# Nanobody substitutions against a bacterial antibiotic biosynthesis monooxygenase

The target was a bacterial antibiotic biosynthesis monooxygenase, and the binder was a 121-residue nanobody (VHH).

Target sequence: MTVITAVLEAHPGREAELETELRKLVAQVAQEPGALEYTLHRAPDHASRFYFYERYRDQAAVDAHWATPYFKHFLDCVPELCATPPVVKFYESLSAIHEHRRA

Starting nanobody: QVQLVESGGGLVQAGGSLRLSCAASGFTGRIYAVHWYRQAPGKEREWVAAILIRIDFKHYADSVKGRFTISRDNAKNTVYLQMNSLKPEDTAVYYCNVEAINDRNVSGEYWGQGTQVTVSS

The predicted pose of the binder on its target:
Amino acid sequence: MTVITAVLEAHPGREAELETELRKLVAQVAQEPGALEYTLHRAPDHASRFYFYERYRDQAAVDAHWATPYFKHFLDCVPELCATPPVVKFYESLSAIHEHRRA
Amino acid sequence: QVQLVESGGGLVQAGGSLRLSCAASGFTGRIYAVHWYRQAPGKEREWVAAILIRIDFKHYADSVKGRFTISRDNAKNTVYLQMNSLKPEDTAVYYCNVEAINDRNVSGEYWGQGTQVTVSS
């Protein structure tokens, strides 16, 4: 299990365009069998800041994600849309709850 | 023990070129990304360039795009910053920043001591 976080900061005035590209990326990642969670967030007090929480089955799943044409296309857009490079961190999961199921 | 050895800084005339190196050793896992930052006297540190090692993806600040090139030596844990068409505004201490993943898939961040680049007019 591999956990990744990513923070993206839009250029001023490019926030809506960055969000559009990020939502497209999420839709594509939904098709990856090794991607277990891929959740896009926006900071409520900082309209230019977006945050991903990502979980993958293993490192091979991460490598497969990074190798996709749509991810490489998104990375090519980053210099125009983002004020700074994306900040990516890796984590090991230590403890979690299970989502409550609806009967 | 993780070690970062930066080299290649110096004094150069405007329009000239320099090649910086960041050699990394002592990592027990994998290097994920290498960044170059710079800091001029009295200014905040600014990001310059990055390479994502595993996919050879390169990203540059607008101020250096087309003039600087980041690259790596596959045989060594060494990343280079080729700086061409240097301007006096490029004068700064340049820092290497390494992001690595240890044996337990946990991220670590490491900084070099910096190398001075001085561009004279």
């Amino acid at each position: 299990m591999t956990v990744i976080t990513a923070v993206l900061e839009a250029h001023p005035g490019r926030e809506a365009e960055l969000e559009t590209e990020l939502r497209k990326l999420v839709a594509q990642v939904a098709q990856e069998p090794g991607a277990l969670e891929y959740t896009l967030h926006r900071a409520p007090d900082h309209a230019s800041r977006f945050y991903f929480y990502e979980r993958y089955r293993d490192q091979a799943a991460v490598d497969a994600h990074w190798a996709t044409p749509y991810f490489k296309h998104f990375l090519d857009c980053v210099p125009e849309l983002c004020a700074t490079p994306p900040v990516v961190k890796f984590y090991e999961s230590l403890s979690a709850i299970h989502e409550h199921r609806r009967a | 023990q993780v070690q970062l050895v930066e080299s290649g800084g110096g004094l150069v005339q405007a329009g000239g070129s320099l090649r910086l190196s960041c050699a990394a050793s002592g990592f027990t896992g994998r290097i994920y990304a290498v960044h170059w930052y710079r800091q001029a006297p009295g200014k905040e540190r600014e990001w310059v360039a990055a390479i994502l090692i595993r996919i050879d993806f390169k990203h540059y600040a607008d101020s250096v795009k087309g003039r600087f090139t980041i690259s790596r030596d596959n045989a060594k844990n060494t990343v280079y910053l080729q700086m061409n068409s240097l301007k006096p505004e490029d004068t700064a201490v340049y820092y290497c920043n390494v992001e690595a993943i240890n044996d337990r898939n946990v991220s670590g961040e490491y900084w070099g001591q910096g190398t001075q680049v001085t561009v004279s007019s």

The site spanned a helical surface around target W66 and L75, a loop containing target P85, and a strand running through target V88, K89 and F90. All structures and binding effects described here were computed, and none was measured in a laboratory.

Residues belong to the nanobody unless marked as the target's, and numbering is sequential along each chain rather than following an antibody scheme. Each variant was built on, and compared with, the parent sequence, meaning the best design up to that point.

## 1. S107P

The S107P variant was predicted to bind about as strongly as the parent sequence and was not kept. In CDR3, S107 had hydrogen-bonded to the backbone of target F90, whereas proline, which cannot donate a hydrogen bond, made no lasting contact. The pose shifted: I101 left target F90, while F57 reached target P86 and H59 reached target T84, perhaps offsetting the losses.

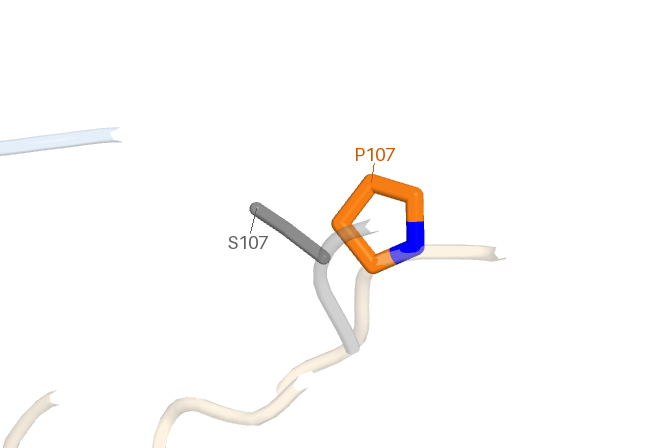
S107P with the old binder laid onto the new pose, the old side chain gray and the new one orange; target residues, blue in other close-ups, are too distant to be drawn. The close-ups each come from a single predicted structure, whose polar contacts are dashed; some don't hold up in repeat predictions, and the text doesn't count them.

## 2. S107L

S107L was modelled as neutral for binding, so serine stayed. Leucine exchanged the hydrogen bond to target F90 for packing against target K89. F57 gained contact with target P86 and H59 with target C82 and T84, but R54 lost its salt bridge to target D63. These changes may have roughly cancelled.

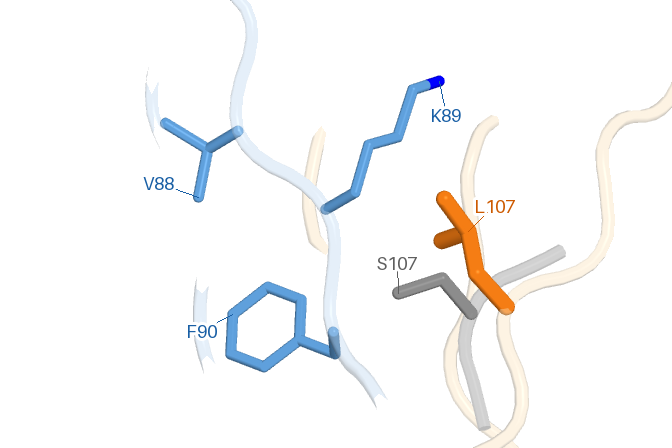
S107L beside target V88, K89 and F90.

## 3. L52F

For this binder, L52F greatly helped predicted binding, and the variant became the parent sequence. The CDR2 leucine had made no consistent contact, but phenylalanine rested against target P85. Aromatic faces pair well with proline rings, and the larger side chain probably closed a gap. Nearby, W47 gained contact with target T84, I55 reached target F71, and H59 hydrogen-bonded to the backbone of target C82.

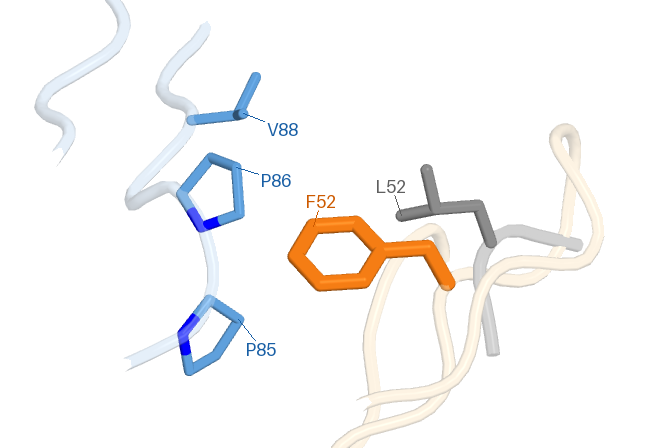
L52F with target P85, P86 and V88.

## 4. A50G

Modelling A50G suggested much poorer binding, and it was discarded. The methyl group of A50, in CDR2, had sat against target P85; with glycine, the nanobody could not be placed reliably. Removing the methyl may have both opened a cavity and loosened the backbone leading into CDR2.

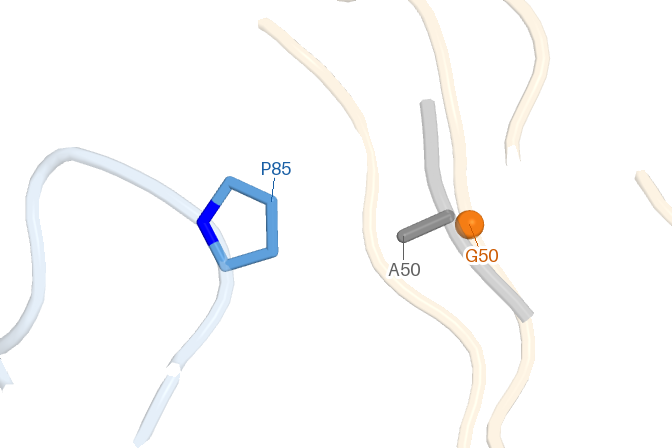
A50G next to target P85.

## 5. F57P

The prediction for F57P was a large loss in affinity, so phenylalanine was retained. In CDR2, F57 had covered a hydrophobic helical patch formed by target L75, V78 and P79. The proline variant had no dependable binding pose. Proline probably lacked the reach to cover that patch, and it may also have distorted the backbone.

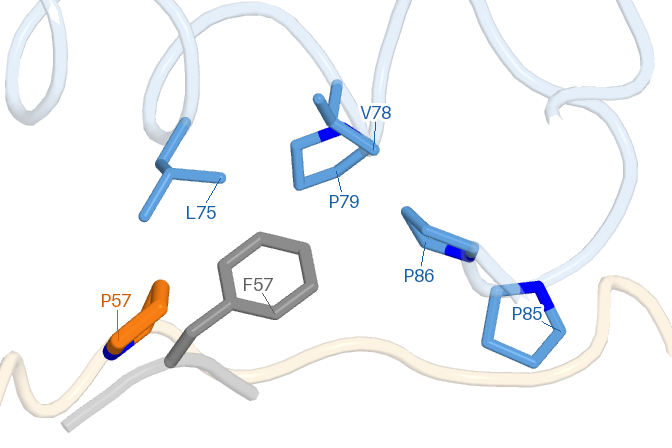
F57P with target L75, V78, P79, P85 and P86.

## 6. I101Y

The I101Y variant seemed, in the model, to bind less strongly than the parent sequence and was dropped. Both side chains at this CDR3 position touched target F90, but with tyrosine, V106 lost its contact with target E92. The bulkier ring may have displaced the rest of the loop.

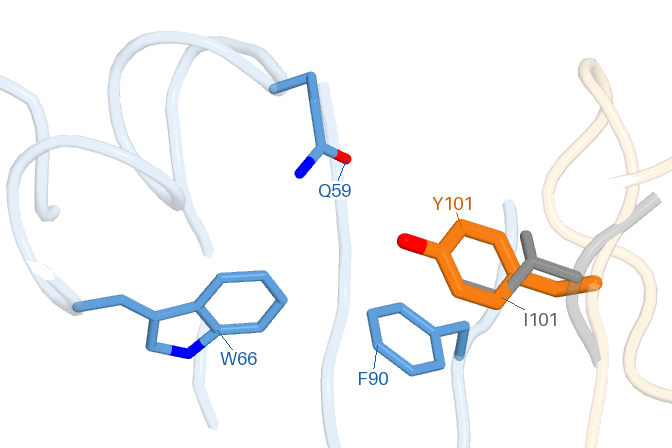
I101Y with target Q59, W66 and F90.

## 7. R30E

R30E was computed to be neutral for binding and was not carried forward. R30, in CDR1, had only grazed target Q59, and glutamate made no persistent contact. A hydrogen bond from N105 to target T2 also disappeared. Tolerance of a charge reversal suggested that position 30 contributed little to the interface.

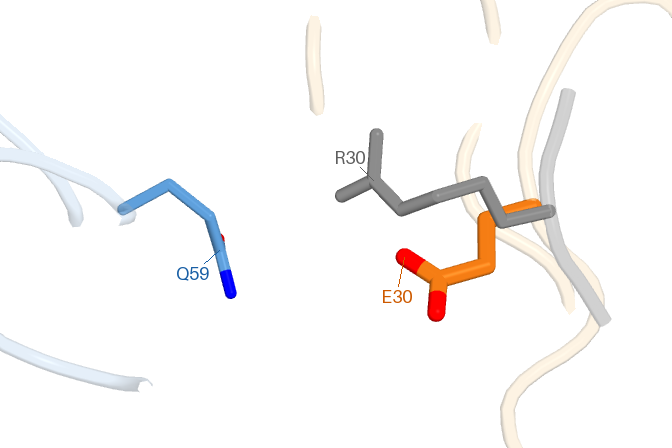
R30E near target Q59.

## 8. Y32I

Y32I hindered predicted binding, and tyrosine stayed. In CDR1, Y32 had lain against target V88 and F90 and hydrogen-bonded to the backbone of target V88. Isoleucine, shorter and without a hydroxyl, kept only the contact with target F90. V106 also lost target E92, although F57 gained target P86. The reduced hold on the strand probably accounted for the decline.

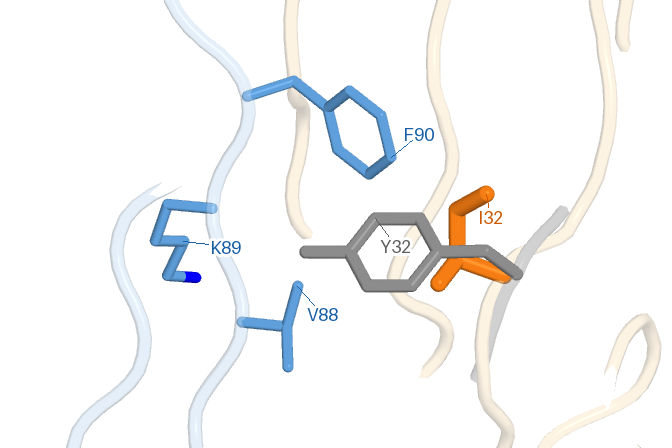
Y32I against target V88, K89 and F90.

## 9. F57S

Modelling F57S pointed to far poorer binding, and the parent sequence was unchanged. With small, polar serine replacing the ring that had covered target L75, V78 and P79, no reliable complex emerged. Serine lacks proline's backbone constraint, so lost hydrophobic packing was the simplest explanation for both results at this position.

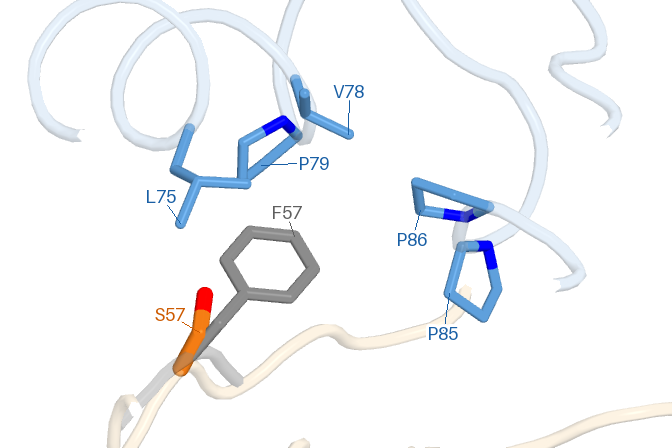
The F57S variant laid onto the earlier design's pose, with target L75, V78, P79, P85 and P86.

## 10. F57V and I101E

The expected effect of F57V with I101E was a large loss in affinity, and neither was kept. F57 had met target L75, V78 and P79, and I101 had met target F90, but the variant's placement was too uncertain to assign contacts. Valine may have been too small for the helical patch, or glutamate costly to bury beside an aromatic ring. The two effects could not be separated.

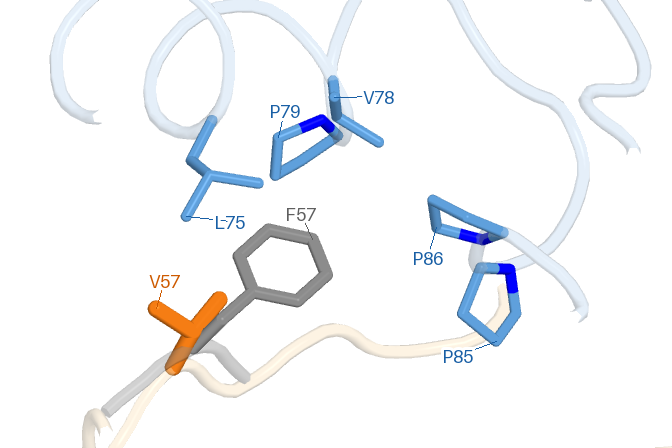
F57V, with the variant laid onto the earlier design's pose beside target L75, V78, P79, P85 and P86.

## 11. R54T and I55T

The variant with R54T and I55T was predicted to bind more strongly and became the parent sequence. In CDR2, T54 gave up arginine's salt bridge to target D63 but stayed against target W66. T55 kept isoleucine's contacts with target W66 and L75 while losing target F71, and F52 gained target V88.

The compact threonines, each offering a methyl group for packing, may have let the loop settle more comfortably. The contacts did not fully explain the gain, and neither substitution could be credited alone.

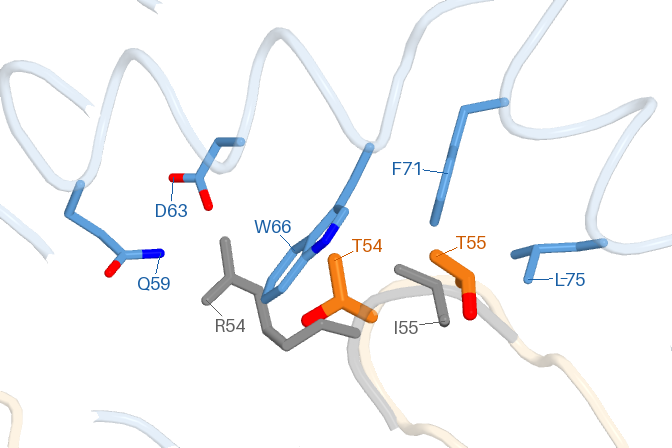
R54T and I55T with target Q59, D63, W66, F71 and L75.

## 12. R104W and N105D

Together, R104W and N105D were modelled as detrimental to binding and were rejected. In CDR3, R104 had formed a salt bridge with target E92, and N105 a hydrogen bond with target T2; neither replacement held a contact. Y32 gained target W66 but lost its hydrogen bond to target V88, while F52 left target V88 and V106 left target E92. Making the loop more negative near a target glutamate may have contributed, though neither substitution was tested alone.

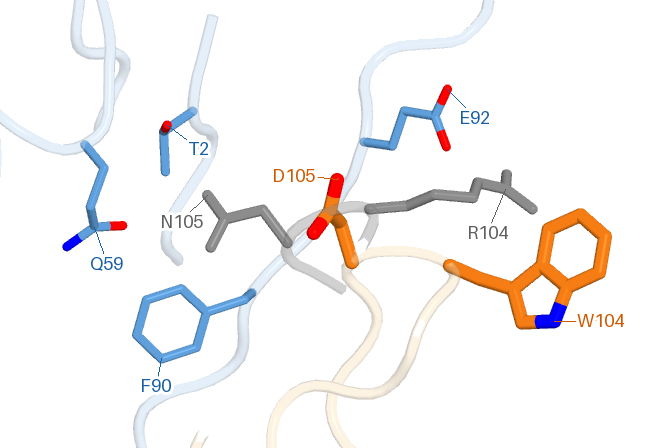
R104W and N105D with target T2, Q59, F90 and E92.

## 13. A100S

For this binder, A100S hindered computed binding, so alanine remained. Neither residue made a stable target contact, and the contacts did not explain the result. An effect on the shape of CDR3 was one possibility.

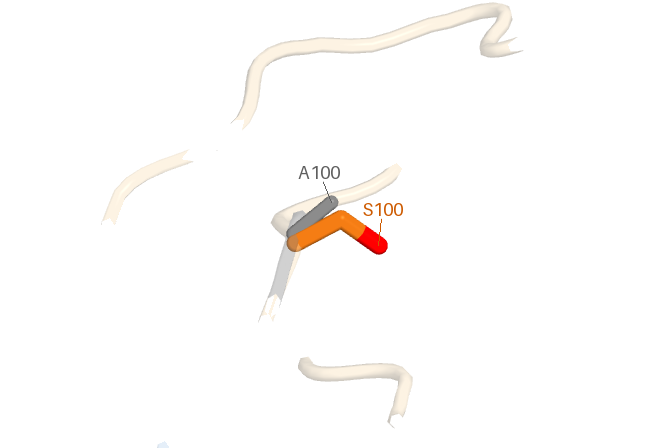
A100S, with no target residue near enough to be drawn.

## 14. A50I and T54V

Modelling A50I with T54V suggested essentially unchanged binding, and the pair was not adopted. I50 still touched target P85 and V54 still touched target W66, while W47 lost its packing with target T84 and H59 with target C82. At least in this combination, position 50 appeared to accept extra bulk, possibly at its neighbours' expense.

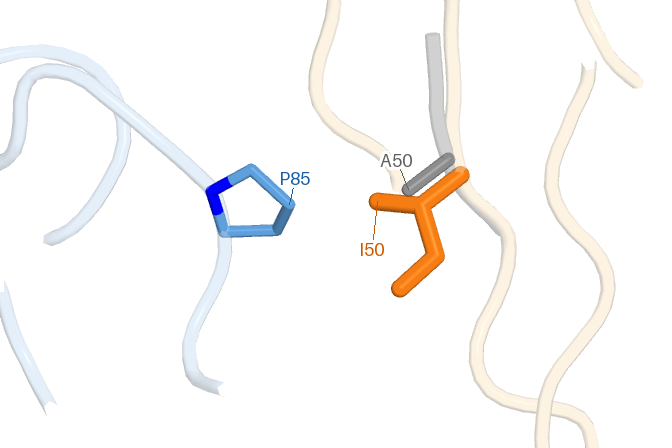
A50I next to target P85.

## 15. T54Q

The prediction for T54Q was no real difference in affinity, and threonine stayed. Glutamine lay against target W66, as arginine, threonine and valine had. The broad tryptophan ring apparently accommodated the aliphatic parts of quite different side chains.

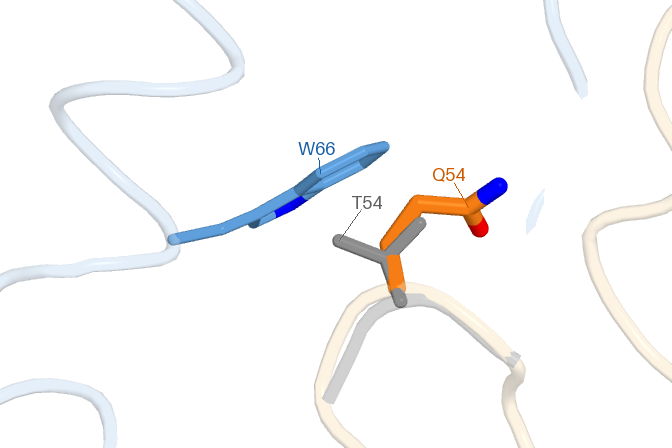
T54Q beside target W66.

## 16. I101T

The I101T variant was computed to bind more strongly than the parent sequence and replaced it. Threonine preserved isoleucine's contact with target F90, and F52 lost target V88, so the contacts offered no direct explanation. Taken with the predicted loss for tyrosine, the result suggested that a smaller side chain fitted this position better.

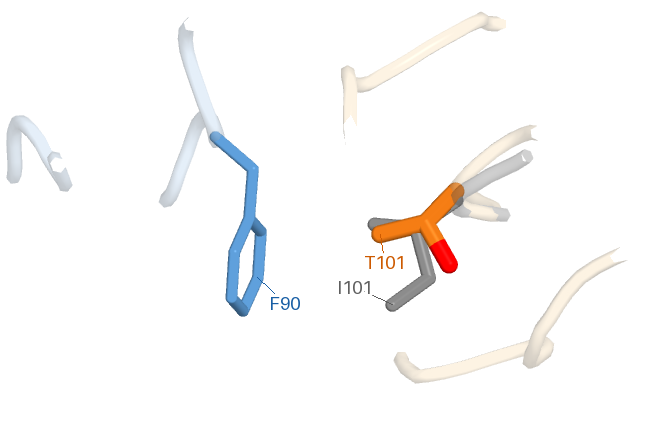
I101T against target F90.

## 17. Y32I and V106R

Y32I with V106R was predicted to be highly detrimental to binding, and neither was kept. I32 again touched target F90 but lost tyrosine's packing and hydrogen bond with target V88. V106 had rested against target E92, whereas arginine only brushed target F90, and the salt bridge from R104 to target E92 broke. The drop exceeded that for Y32I alone, suggesting an added cost from V106R, although the parent sequences differed.

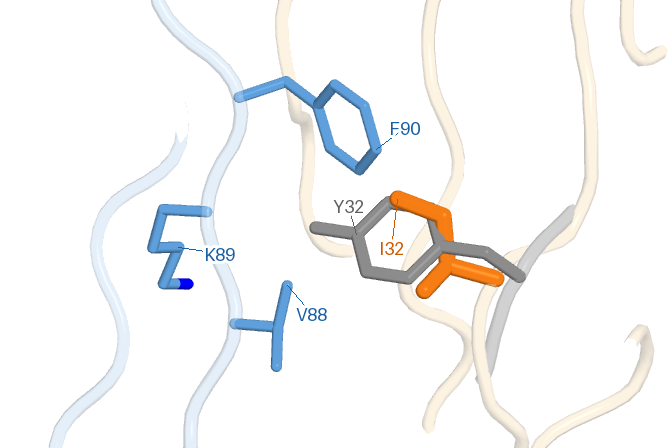
Y32I with target V88, K89 and F90.

## The final design

The best design was variant 16, which carried L52F, R54T, I55T and I101T. It was predicted to bind far better than the starting nanobody, with a confidently modelled interface.

Final sequence: QVQLVESGGGLVQAGGSLRLSCAASGFTGRIYAVHWYRQAPGKEREWVAAIFITTDFKHYADSVKGRFTISRDNAKNTVYLQMNSLKPEDTAVYYCNVEATNDRNVSGEYWGQGTQVTVSS

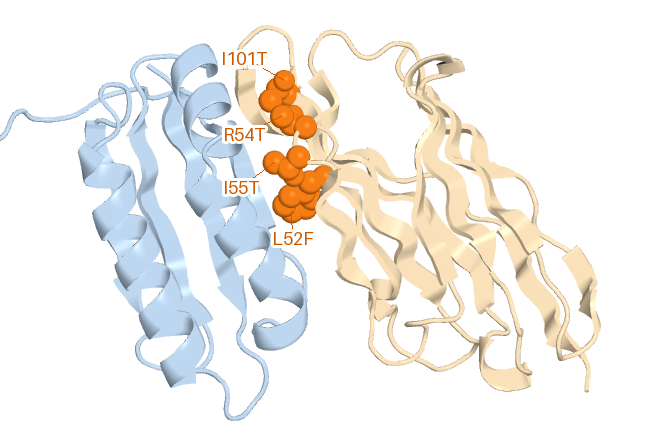
The whole final complex, with the target pale blue, the binder pale orange and side chains that differ from the start shown as orange spheres.

## What the predictions favored

On the target's helices and loop, the predictions favored aromatic rings: F57 over target L75, V78 and P79, and F52 against target P85 and P86. W47, A50 and H59 also surrounded target P85, with H59 hydrogen-bonding to the backbone of target C82, though W47 and H59 were never varied. Beside target W66, paired threonines at 54 and 55 were preferred to the starting residues, and position 54 tolerated alternatives.

Along the strand, the models favored Y32, for its packing and hydrogen bond with target V88, and compact T101 against target F90. R104 and V106 engaged target E92, and the unvaried E99 formed a salt bridge with target K89. S107 hydrogen-bonded to the backbone of target F90 but had been replaceable in the starting design.

The predictions argued against replacing the rings at 32 and 57 with smaller side chains, and against glycine at 50, serine at 100 and tyrosine at 101. They also disfavored the combined substitutions that pulled R104 and V106, or their replacements, away from target E92.